# A nanobody against a bacterial toxin

The starting design is a 124-residue nanobody that sets all three of its binding loops against a bacterial toxin.

Target sequence: MPIYKFTAKAQQDLTRIIHYTVEMWGQVQATTYIDGLESRAESLAQTPKIAKPCPDIYTGLRCFPYENHLLYFMEAPHGITIVRVLHEGMNPALHLEDAQNYKSKG

Starting design: QVKLEESGGGLVQAGGSLRLSCAASERTVSRSPMAWFRQAPGAEREFVAVINVNGDKTYYADSVKGRFTISRDNAKVTVYLQMNNLKREDTAVYFCAVLSIGGYPDYARNVKYWGQGTQVTVSS

Predicted structure:
Amino acid sequence: MPIYKFTAKAQQDLTRIIHYTVEMWGQVQATTYIDGLESRAESLAQTPKIAKPCPDIYTGLRCFPYENHLLYFMEAPHGITIVRVLHEGMNPALHLEDAQNYKSKG
Amino acid sequence: QVKLEESGGGLVQAGGSLRLSCAASERTVSRSPMAWFRQAPGAEREFVAVINVNGDKTYYADSVKGRFTISRDNAKVTVYLQMNNLKREDTAVYFCAVLSIGGYPDYARNVKYWGQGTQVTVSS
């Protein structure tokens, strides 16, 4: 079964998203949002090639949206490794310097 | 489908006050943070203030802190902007906004619904 994994940096991204969405929308809606984001990550692990390649940023990187965020990931032998979860308005080139450290594994 | 109707704009002398209101057509808007943005002639639409779903957290652009107060009445599905000590640079069209879930208020594209805007003009 293909699986998804989060890098340490992507986990930090999720923590910030959780805190912000709880503060602004409350616990119930925030839980729904994060569950949906992780469900999207599961779907991408099964079929990673539906995601758009982002070679201009980093070779092998793909990105796919969930609501107001983008999941940036690389394919791995076990499925995918999500390297960042960035807000849609952020410049991915400024935030993806660590992606190379996870390229081969996921 | 969702309509946001701003009111309370107008012409005011510098140092004066105005109170803007924005009523939503759908009760579901009470489950979302609401915000005010403004757009001066020739400028991009900029964030002014946001209030969370419960009304207990507010954030303001630096340019309006201490002068503007955002509040909401969820029974009326209405958000307000009290603007005090108005300055000429506050002249703009003011827009009510409903944020989409997970969206940050400093990005206009995270707005799910926009109002039509109300003009505020501050004269010297």
């Amino acid at each position: 079964m293909p699986i998804y994994k989060f890098t340490a940096k992507a986990q930090q991204d999720l923590t910030r998203i959780i805190h912000y969405t709880v503060e602004m929308w409350g616990q119930v809606q925030a839980t729904t949002y994060i569950d949906g984001l992780e469900s999207r990550a599961e779907s991408l692990a099964q079929t990673p090639k539906i995601a758009k390649p982002c070679p201009d940023i980093y070779t092998g990187l793909r990105c796919f949206p969930y609501e107001n965020h983008l999941l940036y990931f690389m394919e791995a032998p076990h499925g995918i490794t999500i390297v960042r979860v960035l807000h849609e308005g952020m410049n991915p080139a400024l935030h993806l310097e660590d992606a190379q450290n996870y390229k081969s594994k996921g | 489908q969702v309509k946001l109707e701003e009111s309370g704009g107008g012409l005011v002398q510098a140092g004066g006050s105005l109170r803007l209101s924005c009523a939503a057509s759908e009760r579901t808007v009470s489950r979302s943070p609401m915000a005010w943005f403004r757009q001066a002639p020739g400028a991009e639409r900029e964030f002014v203030a946001v209030i969370n779903v419960n009304g207990d957290k507010t954030y303001y652009a630096d340019s309006v802190k201490g002068r503007f107060t955002i509040s909401r009445d969820n029974a009326k599905v209405t958000v307000y902007l009290q603007m005090n000590n108005l300055k000429r640079e506050d002249t703009a069209v003011y827009f009510c906004a409903v944020l989409s879930i997970g969206g940050y208020p400093d990005y206009a594209r995270n707005v799910k619904y926009w109002g039509q805007g109300t003009q505020v003009t501050v004269s010297s």

The binder's CDR1 and CDR2 loops gather around the target's helical Met24 and Trp25, while CDR3 reaches from Trp25 to target Tyr20, Asn68 and His87. Numbering is sequential along each chain, and every swap is in the binder. All structures and outcomes here are computed predictions, not measurements.

## CDR2 and CDR3 along the target helices

Problem 1. This step swaps valine 53 to tyrosine, isoleucine 101 to valine and tyrosine 104 to tryptophan. On the target, the first two touch Trp25 and the third touches Tyr20 and His87. How does it rank?

Solution. It ranks better and becomes the baseline, the design that subsequent swaps build on. Tyr53 adds packing on target Met24 and Gly26, Trp104 reaches target Met90, and Val101 loses target Gln29. Broader aromatic contact may help, though no swap is isolated.

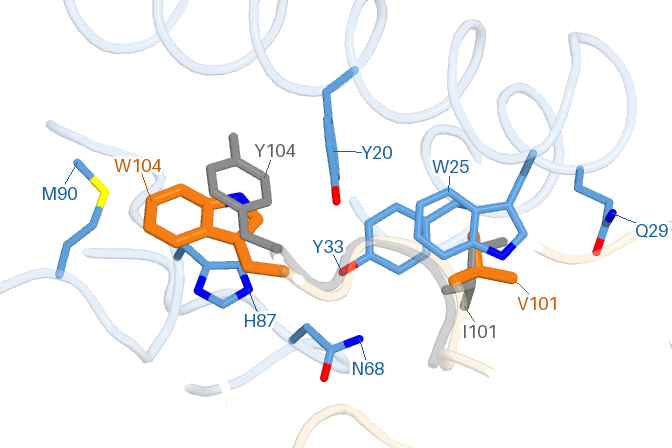
Isoleucine 101 to valine and tyrosine 104 to tryptophan near target Trp25 and His87, with old side chains gray, new ones orange and target residues blue. Here and below, any dashes link polar atoms that lie close in one sampled model; a bond that most other predictions lack is treated as absent in the text.

Problem 2. Glycine 103, whose backbone bonds to target Tyr20, goes to threonine. Tryptophan 104, against target Tyr20, His87 and Met90, goes to valine. What follows?

Solution. The pair ranks worse. Thr103 keeps the bond and meets target Trp25, but Val104 retains only His87, perhaps being too short to span the patch.

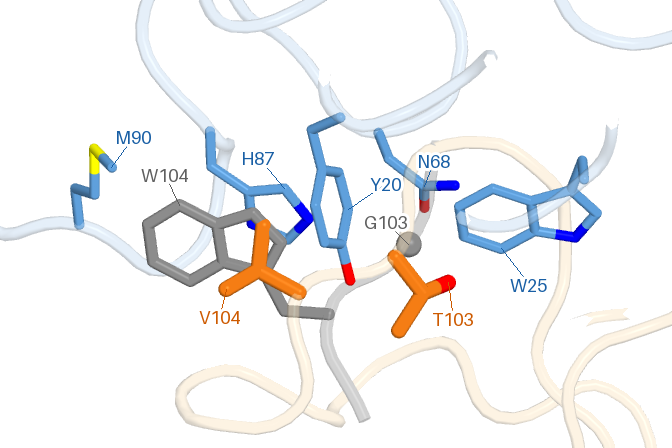
Glycine 103 to threonine and tryptophan 104 to valine near target Tyr20 and His87.

Problem 3. Tyrosine 53 covers target Met24 through Gly26, and glycine 102 grazes target Tyr20, Trp25, Tyr33 and their neighbors. What about tyrosine 53 to phenylalanine with glycine 102 to leucine?

Solution. This ranks far worse, and no reliable bound arrangement emerges. Leucine may overfill the space around glycine, although two swaps are involved.

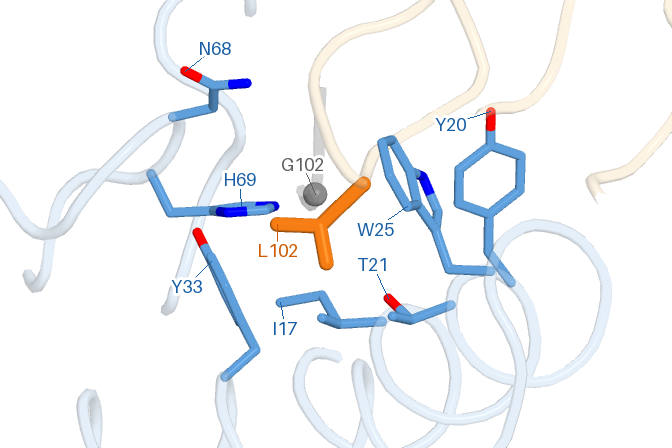
Glycine 102 to leucine among target Tyr20, Trp25 and Tyr33.

Problem 4. Arginine 31 bonds through its backbone to target Gln29. What happens with arginine 31 to glycine, plus tyrosine 53 to isoleucine and glycine 102 to lysine, both beside target Trp25?

Solution. The design ranks far worse. Binder Lys102 meets target Tyr33, while Val101 loses that contact and Ser100 loses its bond to target Asn68. Crowding in CDR3 is a plausible contributor.

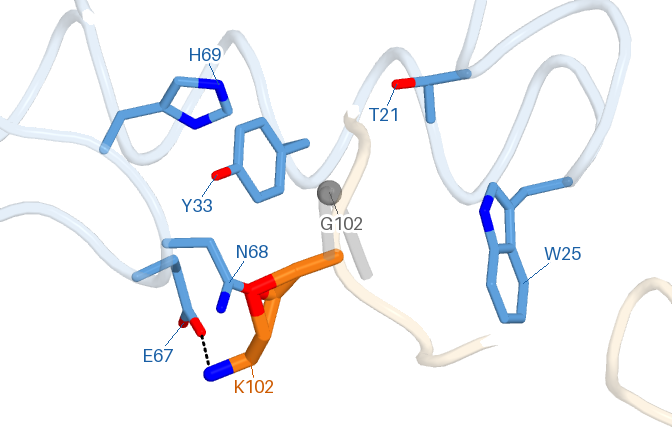
Glycine 102 to lysine near target Tyr33 and Asn68.

Problem 5. Proline 105 only brushes target Tyr20. How does proline 105 to tyrosine fare?

Solution. It ranks worse. The new ring merely skims target Met90, and backbone bonds from Arg31 and Gly103 to the target disappear, suggesting a shifted fit.

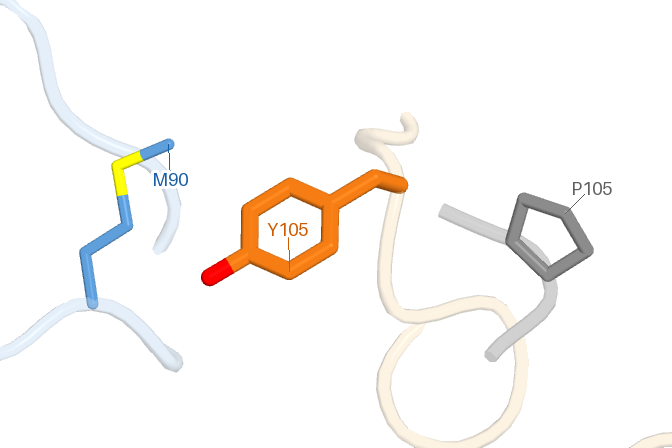
Proline 105 to tyrosine near target Met90, with the old binder overlaid on the new pose.

Problem 6. Consider arginine 31 to histidine, beside target Gln29, and tryptophan 104 to leucine, against target Tyr20, His87 and Met90. Where does this land?

Solution. It ranks about level, so the baseline stays. His31 preserves the backbone bond. Leu104 loses Met90 and its backbone bond to His87 but still lies against Tyr20 and His87, which may be enough.

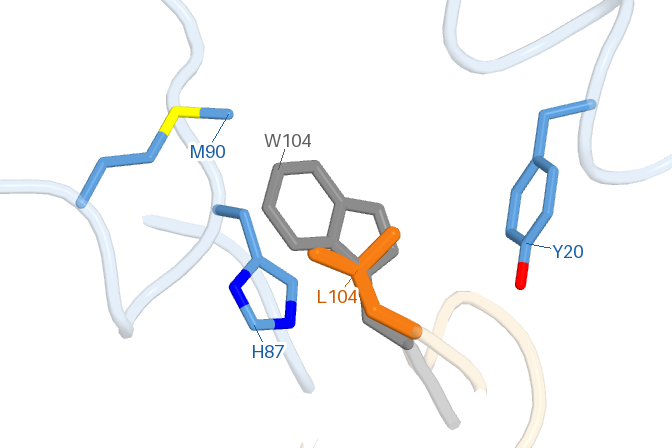
Tryptophan 104 to leucine near target Tyr20, His87 and Met90.

Problem 7. This step takes leucine 99 to methionine and glycine 102 to tyrosine, both by target Trp25, and tryptophan 104 to serine, by target His87. What results?

Solution. A far worse ranking follows, without a trustworthy complex. Bulk at 102 and lost nonpolar surface at 104 are both suspects.

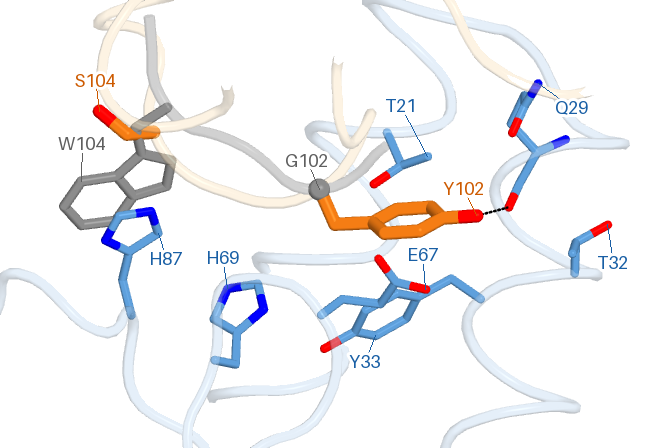
Glycine 102 to tyrosine and tryptophan 104 to serine with target Tyr33 and His87.

## Around target Met24 and Trp25

Problem 8. The ring of tyrosine 53 rests on target Met24, Trp25 and Gly26. What does tyrosine 53 to arginine do?

Solution. This single swap ranks far worse. Arg53 gains a hydrogen bond to the Trp25 backbone but stops packing against Met24 and Gly26. A charged group probably suits this largely nonpolar surface poorly.

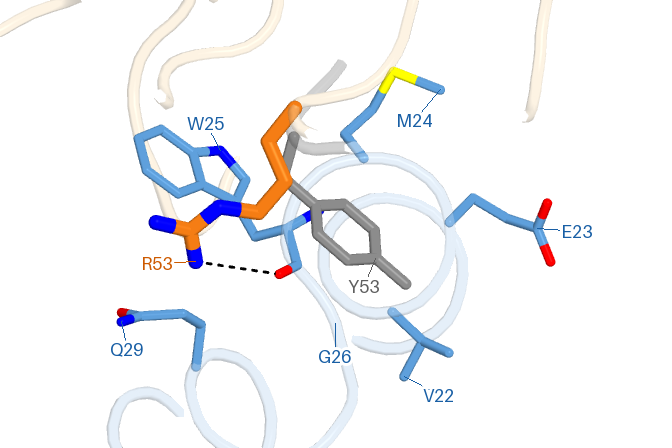
Tyrosine 53 to arginine near target Met24, Trp25 and Gly26.

Problem 9. Valine 50 contacts target Met24, and glycine 102 lightly touches target Trp25. How do valine 50 to threonine and glycine 102 to leucine rank?

Solution. They rank far worse, and the binder cannot be placed with confidence. Leucine 102 is shared with step 3, pointing again to crowding, though polarity at 50 may also cost.

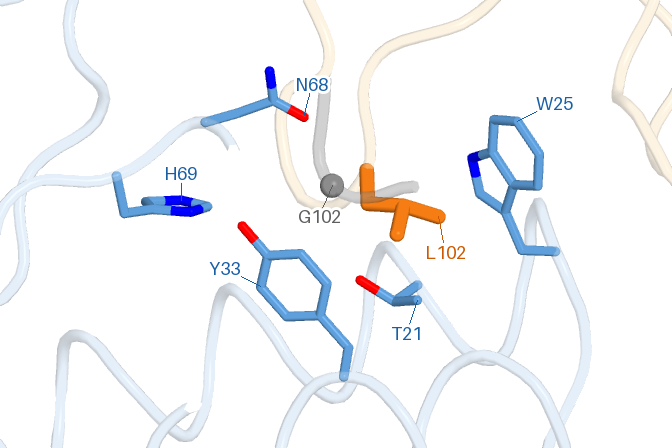
Glycine 102 to leucine near target Trp25, Tyr33 and His69.

Problem 10. Serine 32 makes only glancing contact with target Trp25 and Gln29. What comes of serine 32 to tyrosine?

Solution. The swap ranks better and joins the baseline. Tyr32 settles against target Trp25, which also gains a hydrogen bond from the binder's Leu99 backbone. The ring likely fills space that serine leaves open.

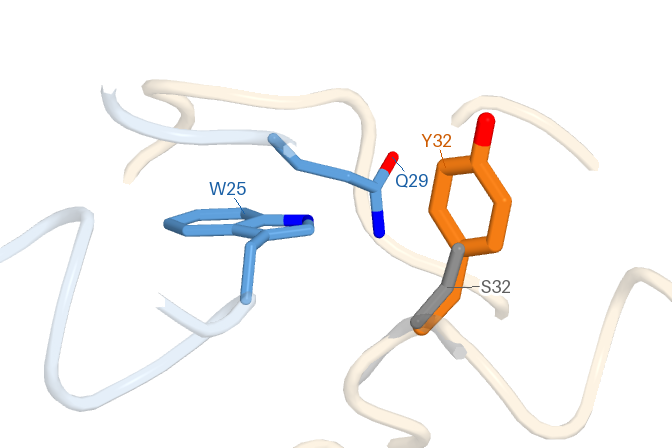
Serine 32 to tyrosine beside target Trp25 and Gln29.

Problem 11. Take tyrosine 53 to valine, over target Met24 through Gly26, and serine 100 to alanine, where serine bonds to target Asn68. What is the effect?

Solution. The result ranks worse. Val53 misses Gly26, Ala100 lacks the bonding hydroxyl, and Tyr32 slips off target Trp25. Any of these losses could matter.

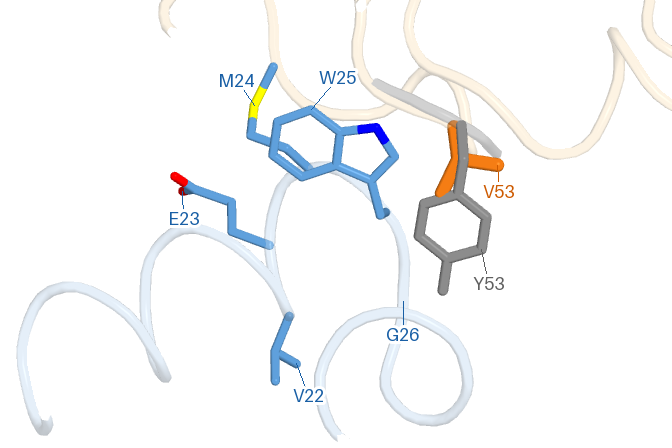
Tyrosine 53 to valine near target Met24, Trp25 and Gly26.

Problem 12. Tyrosine 53 to phenylalanine and valine 101 to isoleucine alter residues touching target Trp25, and tryptophan 104 to leucine alters one touching target Tyr20, His87 and Met90. How does the trio compare?

Solution. It ranks worse. Most packing survives, though Leu104 loses Met90 and other CDR3 residues lose packing on target Glu88 and Asn68. Since step 6 tolerates that leucine, the contacts offer no clear cause.

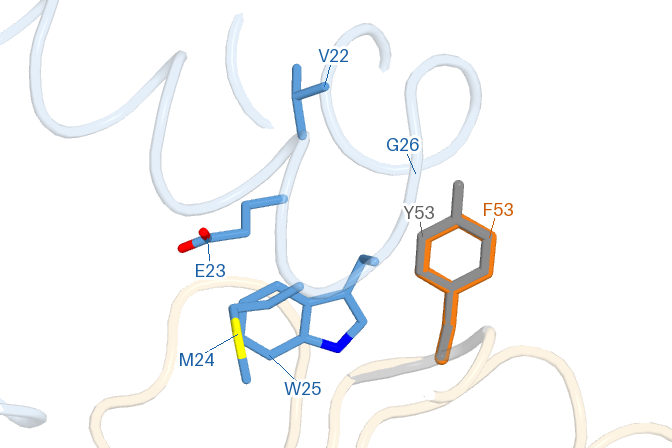
Tyrosine 53 to phenylalanine near target Met24 and Trp25, with the old binder overlaid on the new pose.

## CDR3 and the flanking loops

Problem 13. The backbones of arginine 31 and glycine 103 bond to target Gln29 and Tyr20 respectively, and glycine 102 skirts Tyr20. What about arginine 31 to asparagine, glycine 102 to leucine and glycine 103 to histidine?

Solution. Together they rank far worse and yield no dependable pose. As with the other replacements of Gly102, lack of room is a likely reason.

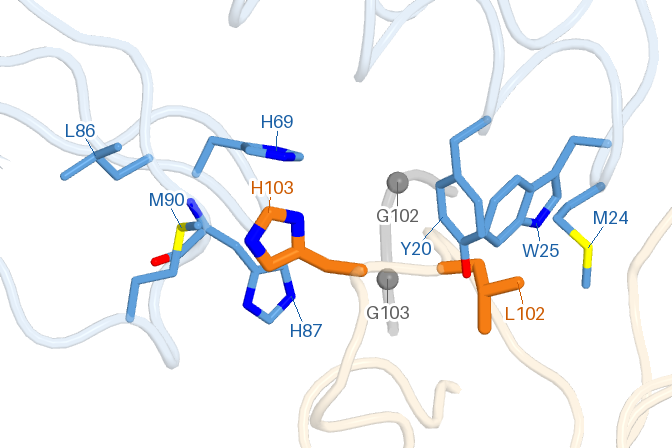
Glycine 102 to leucine and glycine 103 to histidine near target Tyr20 and His87, with the variant overlaid on the earlier pose.

Problem 14. This step swaps tyrosine 53 to valine and valine 101 to proline, both against target Trp25, and tryptophan 104 to tyrosine, against target His87. Where does it rank?

Solution. It ranks far worse. Val53 and Pro101 pack only against Trp25, and Tyr104 only against His87. Val53 and Tyr104 both occur in the starting design, so proline's rigidity may add to the cost of thinner packing.

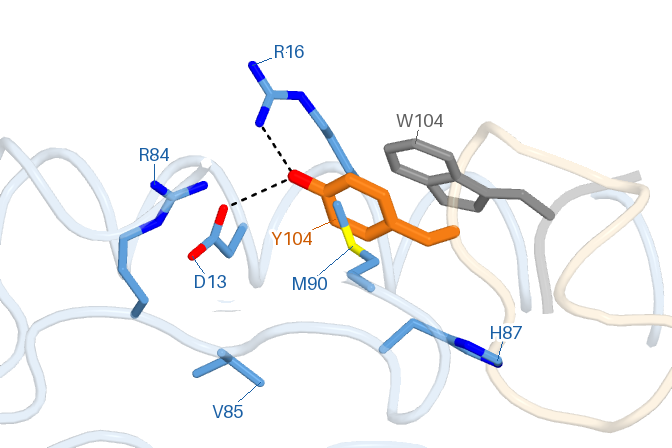
Tryptophan 104 to tyrosine near target His87 and Met90, with the old binder overlaid on the new pose.

Problem 15. Proline 33 sits against target Met24 and Trp25, and proline 105 grazes target Tyr20. What follows from proline 33 to alanine with proline 105 to tyrosine?

Solution. The pair ranks better and is carried forward. Ala33 keeps both contacts, while Tyr105 takes over from Trp104 against target Tyr20 and bonds to it through its backbone. The same tyrosine ranks worse in step 5, so its value may depend on Ala33 or Tyr32, or alanine may supply the gain.

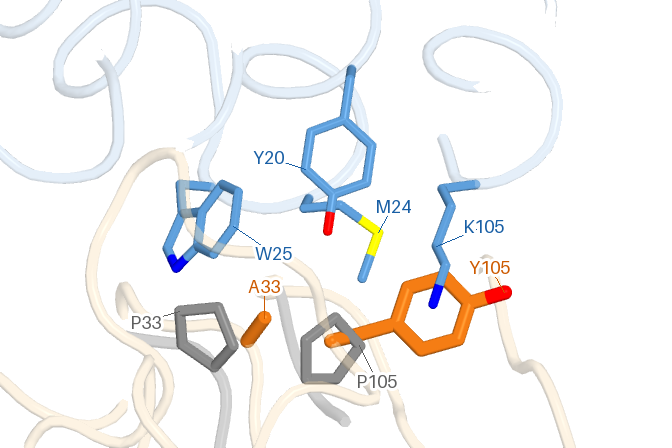
Proline 33 to alanine and proline 105 to tyrosine near target Tyr20, Met24 and Trp25.

Problem 16. Asparagine 52 bonds to the backbone of target Glu23, while glycine 103 and tyrosine 105 bond to target Tyr20. How do asparagine 52 to glycine, glycine 103 to aspartate and tyrosine 105 to methionine fare?

Solution. This design ranks worse. Asp103 bonds to target His87, but that apparently cannot repay the lost bonds and ring packing.

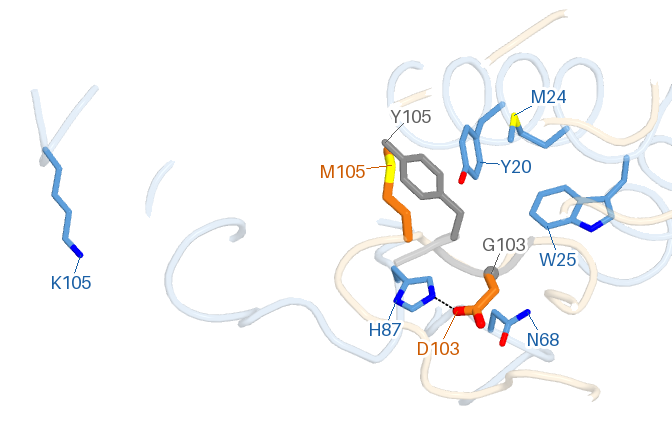
Glycine 103 to aspartate and tyrosine 105 to methionine near target Tyr20 and His87.

Problem 17. Tyrosine 59 hydrogen-bonds to target Glu23. What does tyrosine 59 to serine do?

Solution. The ranking is essentially unchanged, and the baseline keeps tyrosine. Ser59 makes no lasting target contact, suggesting that the bond contributes little.

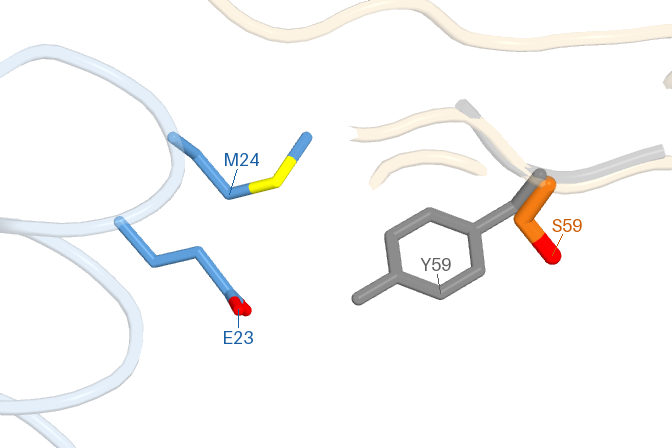
Tyrosine 59 to serine near target Glu23 and Met24.

## The whole interface

The best design combines steps 1, 10 and 15. It ranks far better than the start and has a confidently predicted interface.

Final design: QVKLEESGGGLVQAGGSLRLSCAASERTVSRYAMAWFRQAPGAEREFVAVINYNGDKTYYADSVKGRFTISRDNAKVTVYLQMNNLKREDTAVYFCAVLSVGGWYDYARNVKYWGQGTQVTVSS

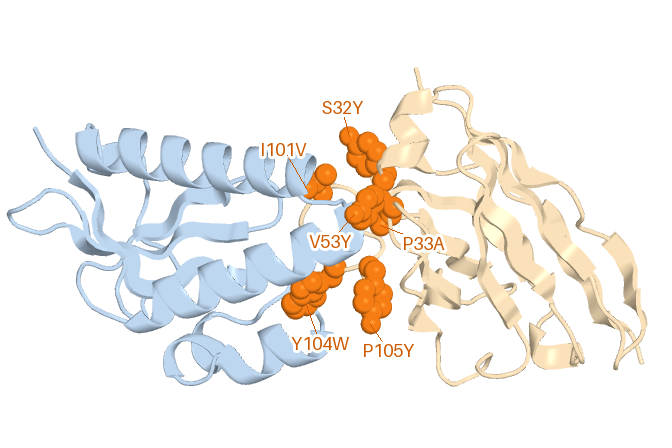
The final complex, with the target pale blue, the binder pale orange and side chains that differ from the start as orange spheres.

Around target Met24 and Trp25, the predictions favor tyrosines at binder positions 32 and 53, alongside compact nonpolar Ala33, Val50 and Val101. In that setting they favor Tyr105 against target Tyr20 and a large nonpolar residue at 104 against target His87. The binder's polar Asn52, Ser100 and Asn110 supply hydrogen bonds, and its Asp106 pairs with target Lys105, though none is tested alone.

Above all, the predictions favor keeping glycine at binder position 102, since every design replacing it ranks far worse, albeit always with other swaps. They argue against arginine at 53 and, less directly, against proline at 101, side chains at 103 and small residues at 104.